The target was an LprI family lysozyme inhibitor protein from Flavobacterium.

Target sequence: MKKCSYGYLHKSDSLLNVVYNKVKLKLNSTQKAKLKKEQLAWLKKRDAYFDKVIKSTLNGEEGLIGDDLRMVIADKEADFVFDRVEELIRRL

Starting nanobody, numbered sequentially along the chain: QVQLVESGGGLVQAGGSLRLSCGASGTTSTPRIMGWYRQASGKQRELVASIHSLGFTDYADSVKGRFTISRDNAKNTVYLQMNSLKPEDTAVYYCKAKRAGGFTTYYYWGQGTQVTVSS

Computed backbone of the complex, before any changes:
Amino acid sequence: MKKCSYGYLHKSDSLLNVVYNKVKLKLNSTQKAKLKKEQLAWLKKRDAYFDKVIKSTLNGEEGLIGDDLRMVIADKEADFVFDRVEELIRRL
Amino acid sequence: QVQLVESGGGLVQAGGSLRLSCGASGTTSTPRIMGWYRQASGKQRELVASIHSLGFTDYADSVKGRFTISRDNAKNTVYLQMNSLKPEDTAVYYCKAKRAGGFTTYYYWGQGTQVTVSS
Repeated sequence: MKKCSYGYLHKSDSLLNVVYNKVKLKLNSTQKAKLKKEQLAWLKKRDAYFDKVIKSTLNGEEGLIGDDLRMVIADKEADFVFDRVEELIRRL
Repeated sequence: QVQLVESGGGLVQAGGSLRLSCGASGTTSTPRIMGWYRQASGKQRELVASIHSLGFTDYADSVKGRFTISRDNAKNTVYLQMNSLKPEDTAVYYCKAKRAGGFTTYYYWGQGTQVTVSS
């Protein structure tokens, strides 16, 4: 269970990098600069989301601890990243 | 709000085939993951197959090569093609959907459809 959730998060991050680079290859220099700005802004949103999901999961009434807590957090983090992956795929 | 409706279950002879369908209603967004679980009498519910919105699939070892999961995002429908059925596949089959958004993940279950494989 623990390895499955971390693998899911890892896959989301790996695919994000692949898709971002494919989109970038289709762009001229002005468009690349715009994409870079968008991605930097998205990374700030990701970091804010990751912080909030950790805090909200820790404050949950379910009493999750240890590996179960880490797996729930990783699963939510991966789905946030997959939303961005799907957005970027639509630009290919 | 999201409702899952299964169909396609029934009685079939060993070696036969069935196709299960599960439609999701009450949502405008495509669920992140849709899949099938089964519960045989006296056993715990187990994953049979799941499919991600990006097309990634996962199968229980016991059904690999015999079952195929697919989805039609336009219809918000997931299908399970079950070939080379065995008596051990007899169970209630449940559709499950994962809807992720914001800080909350929602899981939805169908009511189940009986699959019976006679020897």

All structures were computed, and the effect of each edit was inferred from predictions rather than measured.

The first mutant was L54->M/F103->G. In CDR2, L54 had packed against target F82 and E86; in CDR3, F103 had lain against target Y49, K52 and V53, its backbone hydrogen-bonding to K76. With these edits, we saw tighter predicted binding, and the mutant became the reference. M54 additionally reached target L15 and I89. G103 only grazed the target, while binder G102 moved its backbone hydrogen bond from target Y49 to D83. Flexible methionine may have suited the hydrophobic patch, or glycine may have let the loop resettle.

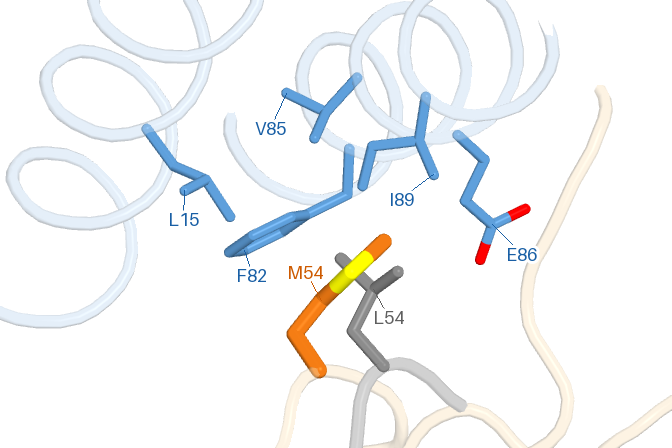
L54->M beside target L15, F82, V85, E86 and I89, with the old side chain gray, the new one orange and the target's residues blue. Each close-up shows one of several predicted models, with close polar atoms joined by dashes; the text counts only contacts that most of the models share.

G101->A/G102->T replaced CDR3 glycines that had, respectively, brushed and hydrogen-bonded to target D83. The edits severely compromised predicted affinity. Neither new residue kept steady contact, perhaps because this loop needed backbone angles that glycine adopts most easily.

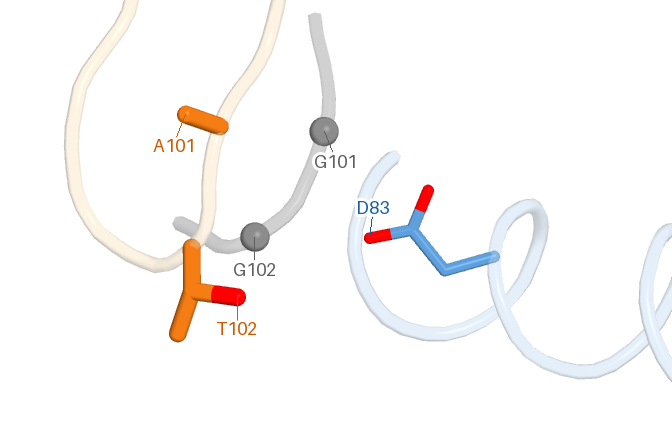
G101->A and G102->T near target D83.

F56->L/D58->E altered CDR2, where F56 had packed against target K11, L15 and F82 and D58 had no stable partner. Bottom line: poorer predicted binding. L56 retained only target K11, while E58 reached C4 and binder I33 met target Y8. In this pose, leucine seemed to cover the patch less well than the ring had.

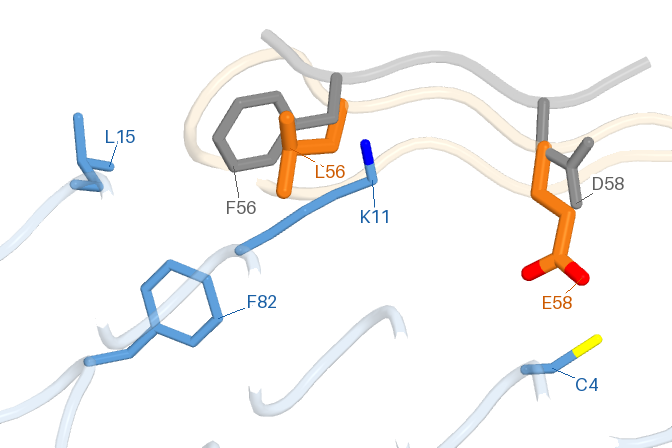
F56->L and D58->E with target C4, K11, L15 and F82.

Next came R32->N/G101->N. In CDR1, R32 had formed salt bridges with target D79, D83 and E86 and leaned on F82; G101 had skimmed D83. This was likely a far poorer binder than the reference, and the complex could not be modelled confidently. Short, neutral asparagine probably could not serve the acidic cluster, though losing the glycine may also have hurt.

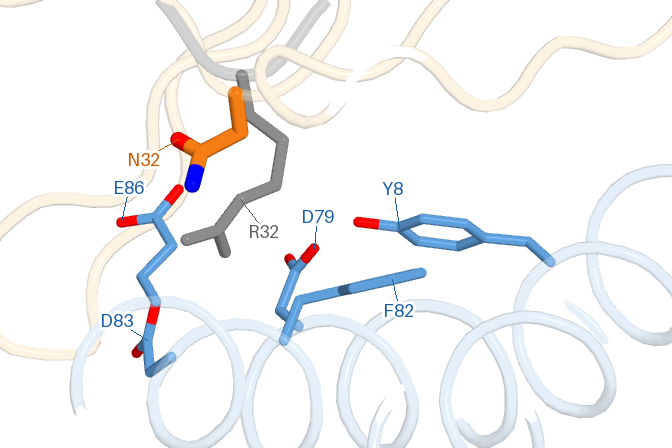
R32->N among target Y8, D79, F82, D83 and E86.

D58->E/K98->L changed the unengaged D58 and a CDR3 lysine that had paired with target D75 and D79. The edits presumably made the binder far inferior to the reference. No reliable pose emerged. A plausible cause was that leucine left the target aspartates without their positive partner.

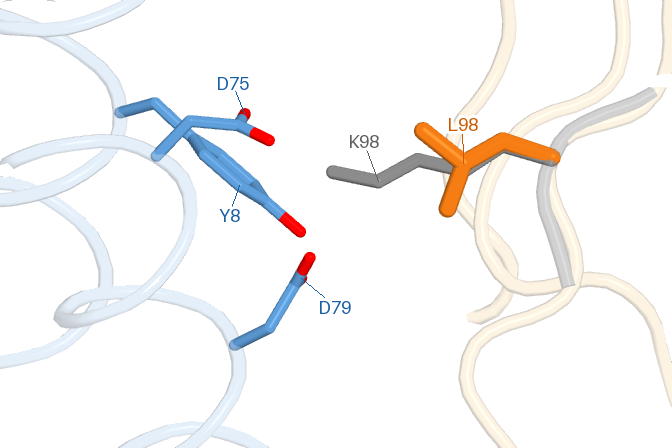
K98->L, laid onto the reference pose, with target Y8, D75 and D79.

F56->V/D58->K/K98->Y replaced the ring resting on target K11, L15 and F82, the free aspartate, and the lysine bridging target D75 and D79. On introducing these edits, we saw much looser predicted binding, with no dependable placement. A smaller hydrophobic side chain, a reversed charge and lost salt bridges could each have contributed.

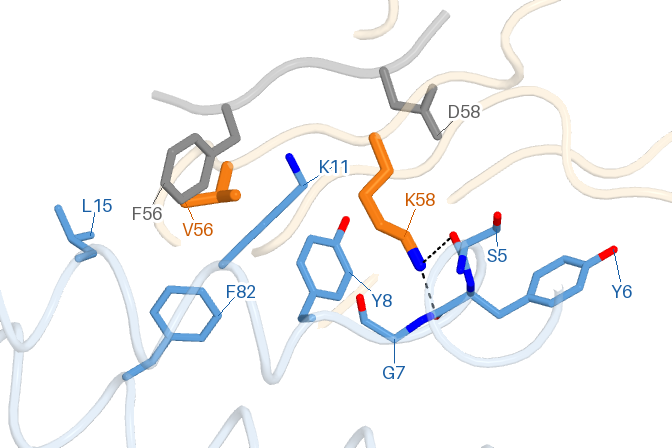
F56->V and D58->K near target Y8, K11, L15 and F82.

In H52->I/Y107->V, the CDR2 histidine had hydrogen-bonded to target Y8 and packed against Y8 and F82, while the CDR3 tyrosine had just touched target D75. The pair sharply compromised predicted affinity and left the pose uncertain. Isoleucine could not supply the histidine's hydrogen bond, but the loss of the tyrosine might have mattered as much.

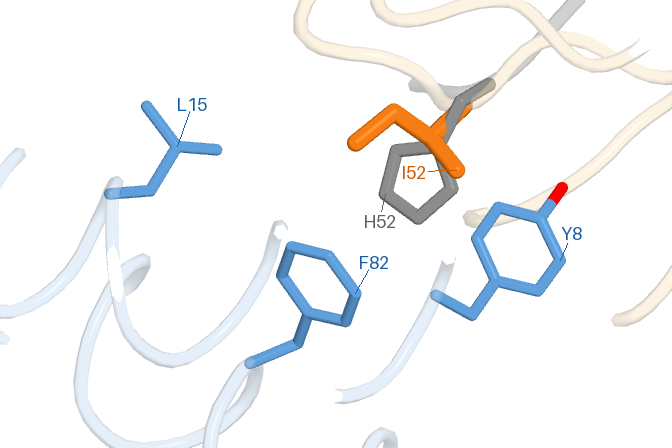
H52->I beside target Y8, L15 and F82.

S53->T/F56->L changed a CDR2 serine that had grazed target E86, along with the ring on target K11, L15 and F82. The net result was poorer predicted binding. The binder shifted: L56 met target L15 and I89, T53 had no steady contact, and binder H52 lost its hydrogen bond to target Y8. The new packing apparently did not repay those losses.

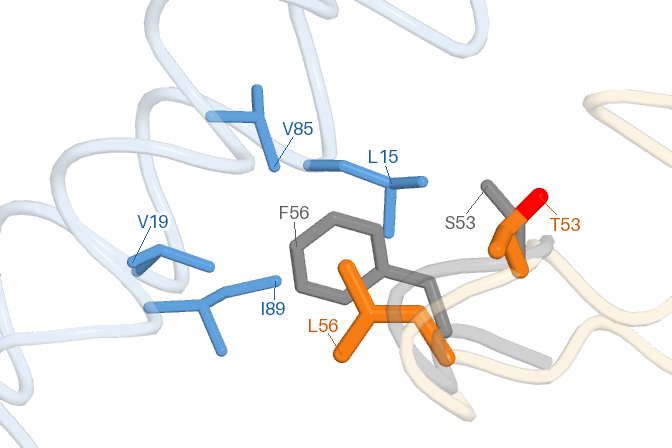
S53->T and F56->L, with the old binder laid onto the new pose, near target L15, V19, V85 and I89.

P31->L/I33->V flanked R32 in CDR1. P31 had made no lasting contact, and I33 had brushed target Y8. This was likely a better binder than the reference, and it took over that role. Neither new residue touched the target steadily, so contacts did not explain the gain; a change in loop shape was one possibility.

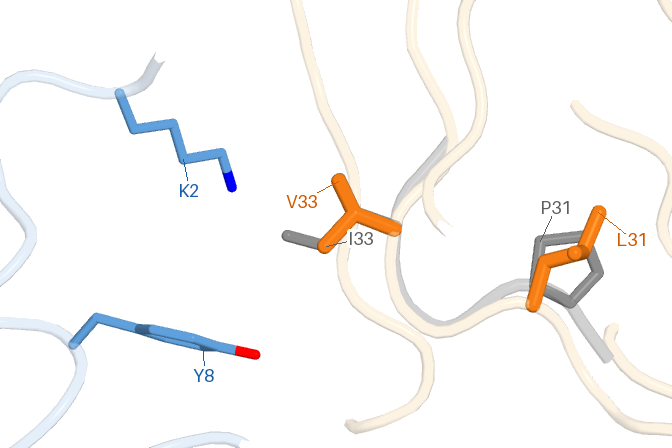
P31->L and I33->V with target K2 and Y8.

F56->L/D58->E was then tried on this reference, where F56 had rested on target K11 and F82 and D58 had remained free. The edits presumably left the binder inferior to the reference. L56 again kept only target K11, and E58 scarcely reached C4. Giving up target F82 with little in return was the likely cost.

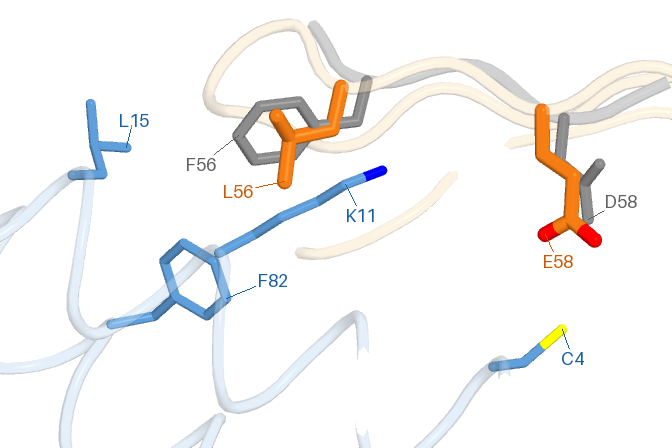
F56->L and D58->E alongside target C4, K11, L15 and F82.

H52->I/F56->L/D58->E combined that pair with replacement of the histidine that had engaged target Y8 and F82. With these edits, we saw far looser predicted binding. In a shifted pose, I52 packed on target F82, L56 on K11 and L15, and E58 formed a salt bridge with K11. Binder K98 lost its salt bridge to target D75, and binder G102 its hydrogen bond to target D83. The new contacts seemed insufficient compensation.

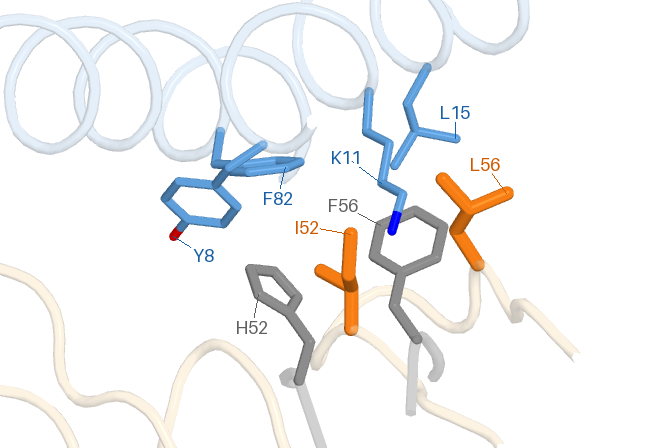
H52->I and F56->L with target Y8, K11, L15 and F82.

M54->W/G101->Y enlarged a methionine that had nestled among target L15, F82, V85, E86 and I89, and the glycine beside target D83. The edits greatly compromised predicted affinity, and no trustworthy complex was found. Either ring may have been too bulky. Every mutant replacing G101 had fared badly, although always with a second edit.

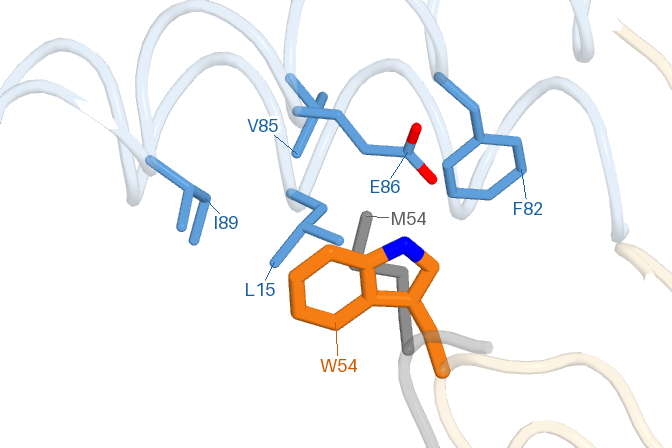
M54->W among target L15, F82, V85, E86 and I89.

H52->I/D58->E again changed the histidine on target Y8 and F82 and the free aspartate, this time keeping F56. Bottom line: much poorer predicted binding. I52 touched target F82 and E58 paired with K11, but the binder moved, separating its F56 from target F82 and its M54 from target L15. Keeping the ring did not rescue the combination, possibly because the shift disturbed its packing.

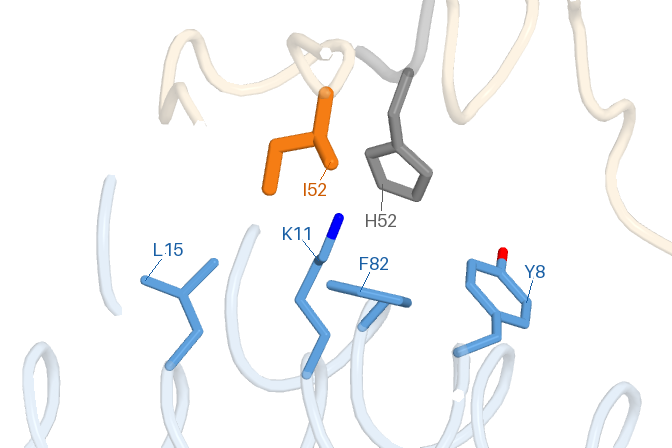
H52->I near target Y8, K11, L15 and F82.

In H52->I/F56->L/Y106->S, H52 had engaged target Y8 and F82, F56 had covered target K11 and F82, and Y106 in CDR3 had lacked steady contact. This was likely a better binder than the reference, and became the new one. The pose shifted, putting L56 against target L15, V18 and K22 and I52 lightly against the hydrophobic patch. Binder R32 and V33 now packed on target Y8, with R32 also hydrogen-bonding to it, perhaps taking over the histidine's job. S106 made no steady contact. The same edits at 52 and 56 had fared badly with D58->E, so the difference lay in keeping D58, introducing S106, or both.

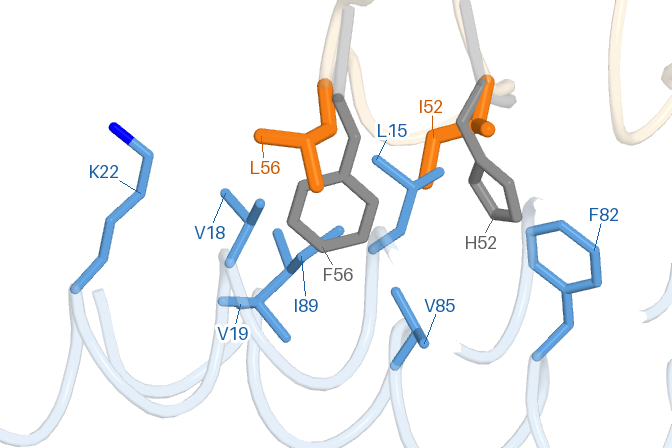
H52->I and F56->L, with the old binder laid onto the new pose, near target L15, V18, K22, F82 and I89.

M54->L/L56->F restored two starting residues. M54 had been packing against target E86 and I89, and L56 against target L15, V18 and K22. The edits presumably left the binder on par with the reference, which was retained. L54 kept the methionine's partners, and F56 spread over target L15, V19, K22, I89 and L92. This pose seemed to accept either hydrophobic pair, and broader contact brought no evident gain.

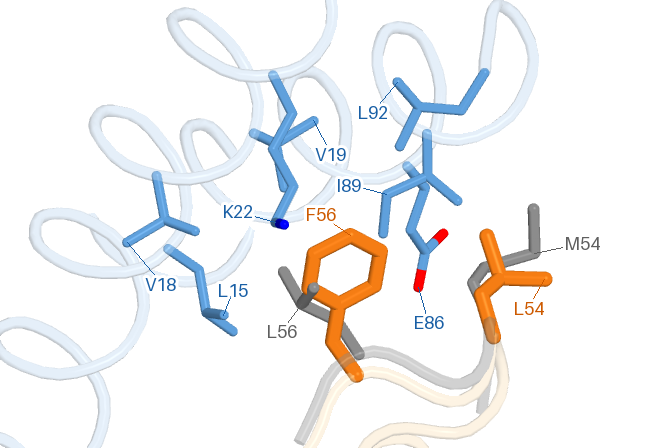
M54->L and L56->F with target L15, V18, V19, K22, E86, I89 and L92.

In V33->T/K98->R, the valine had sat against target Y8, K11 and F82, and the lysine had packed on target Y8 while pairing with D75. With these edits, we saw much looser predicted binding and no convincing pose. Threonine may have been too polar between the aromatic rings, or arginine may have fitted poorly despite preserving the charge.

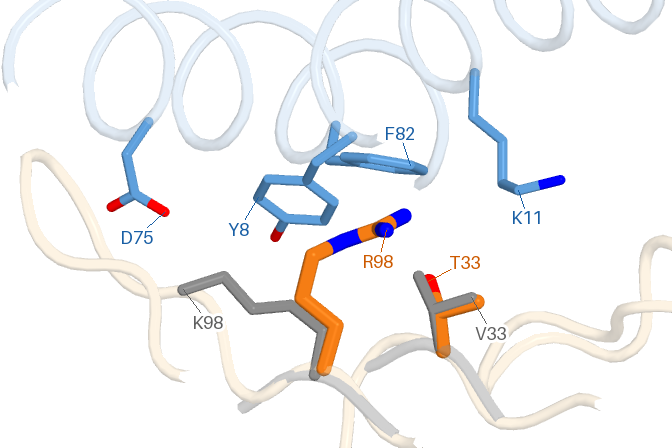
V33->T and K98->R, laid onto the reference pose, with target Y8, K11, D75 and F82.

The best design was the H52->I/F56->L/Y106->S mutant, which also carried L54->M/F103->G and P31->L/I33->V. It was predicted to bind far better than the start, through a confidently modelled interface.

Final sequence: QVQLVESGGGLVQAGGSLRLSCGASGTTSTLRVMGWYRQASGKQRELVASIISMGLTDYADSVKGRFTISRDNAKNTVYLQMNSLKPEDTAVYYCKAKRAGGGTTSYYWGQGTQVTVSS

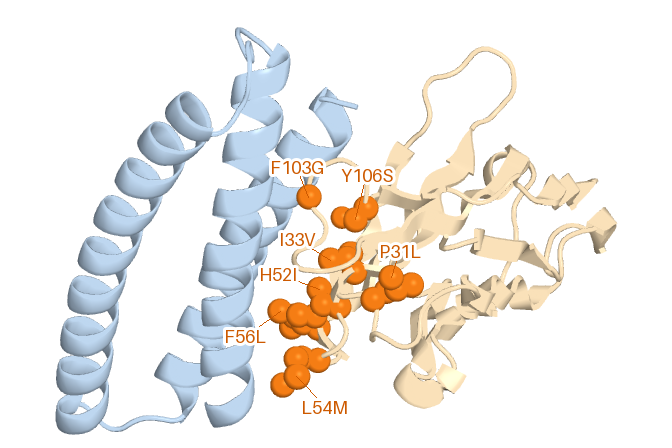
The final complex, with the target pale blue, the binder pale orange and side chains differing from the start as orange spheres.

On this helical surface, the predictions favored positive binder residues facing the target's acids: R32 against D79, D83 and E86, and K98 against D75. They also favored hydrophobic side chains, with binder V33 against target Y8 and F82, methionine or leucine at 54 by target I89, and leucine or phenylalanine at 56 by target L15 and K22. Binder S50 and D58 supplied polar partners for target K11. In CDR3, the G101 backbone hydrogen-bonded to target D79, T104 packed on target M71 and V72, and Y107 hydrogen-bonded to target S5 and D75.

The predictions disfavored mutants that replaced R32, D58, K98, Y107 or the glycines at 101 and 102, or that put threonine at 33 or tryptophan at 54. Because edits always came in groups, these were cautions rather than individual verdicts. Positions 52 and 56 showed how much context mattered: isoleucine and leucine there were favored only with D58 kept, S106 present and the pose shifted.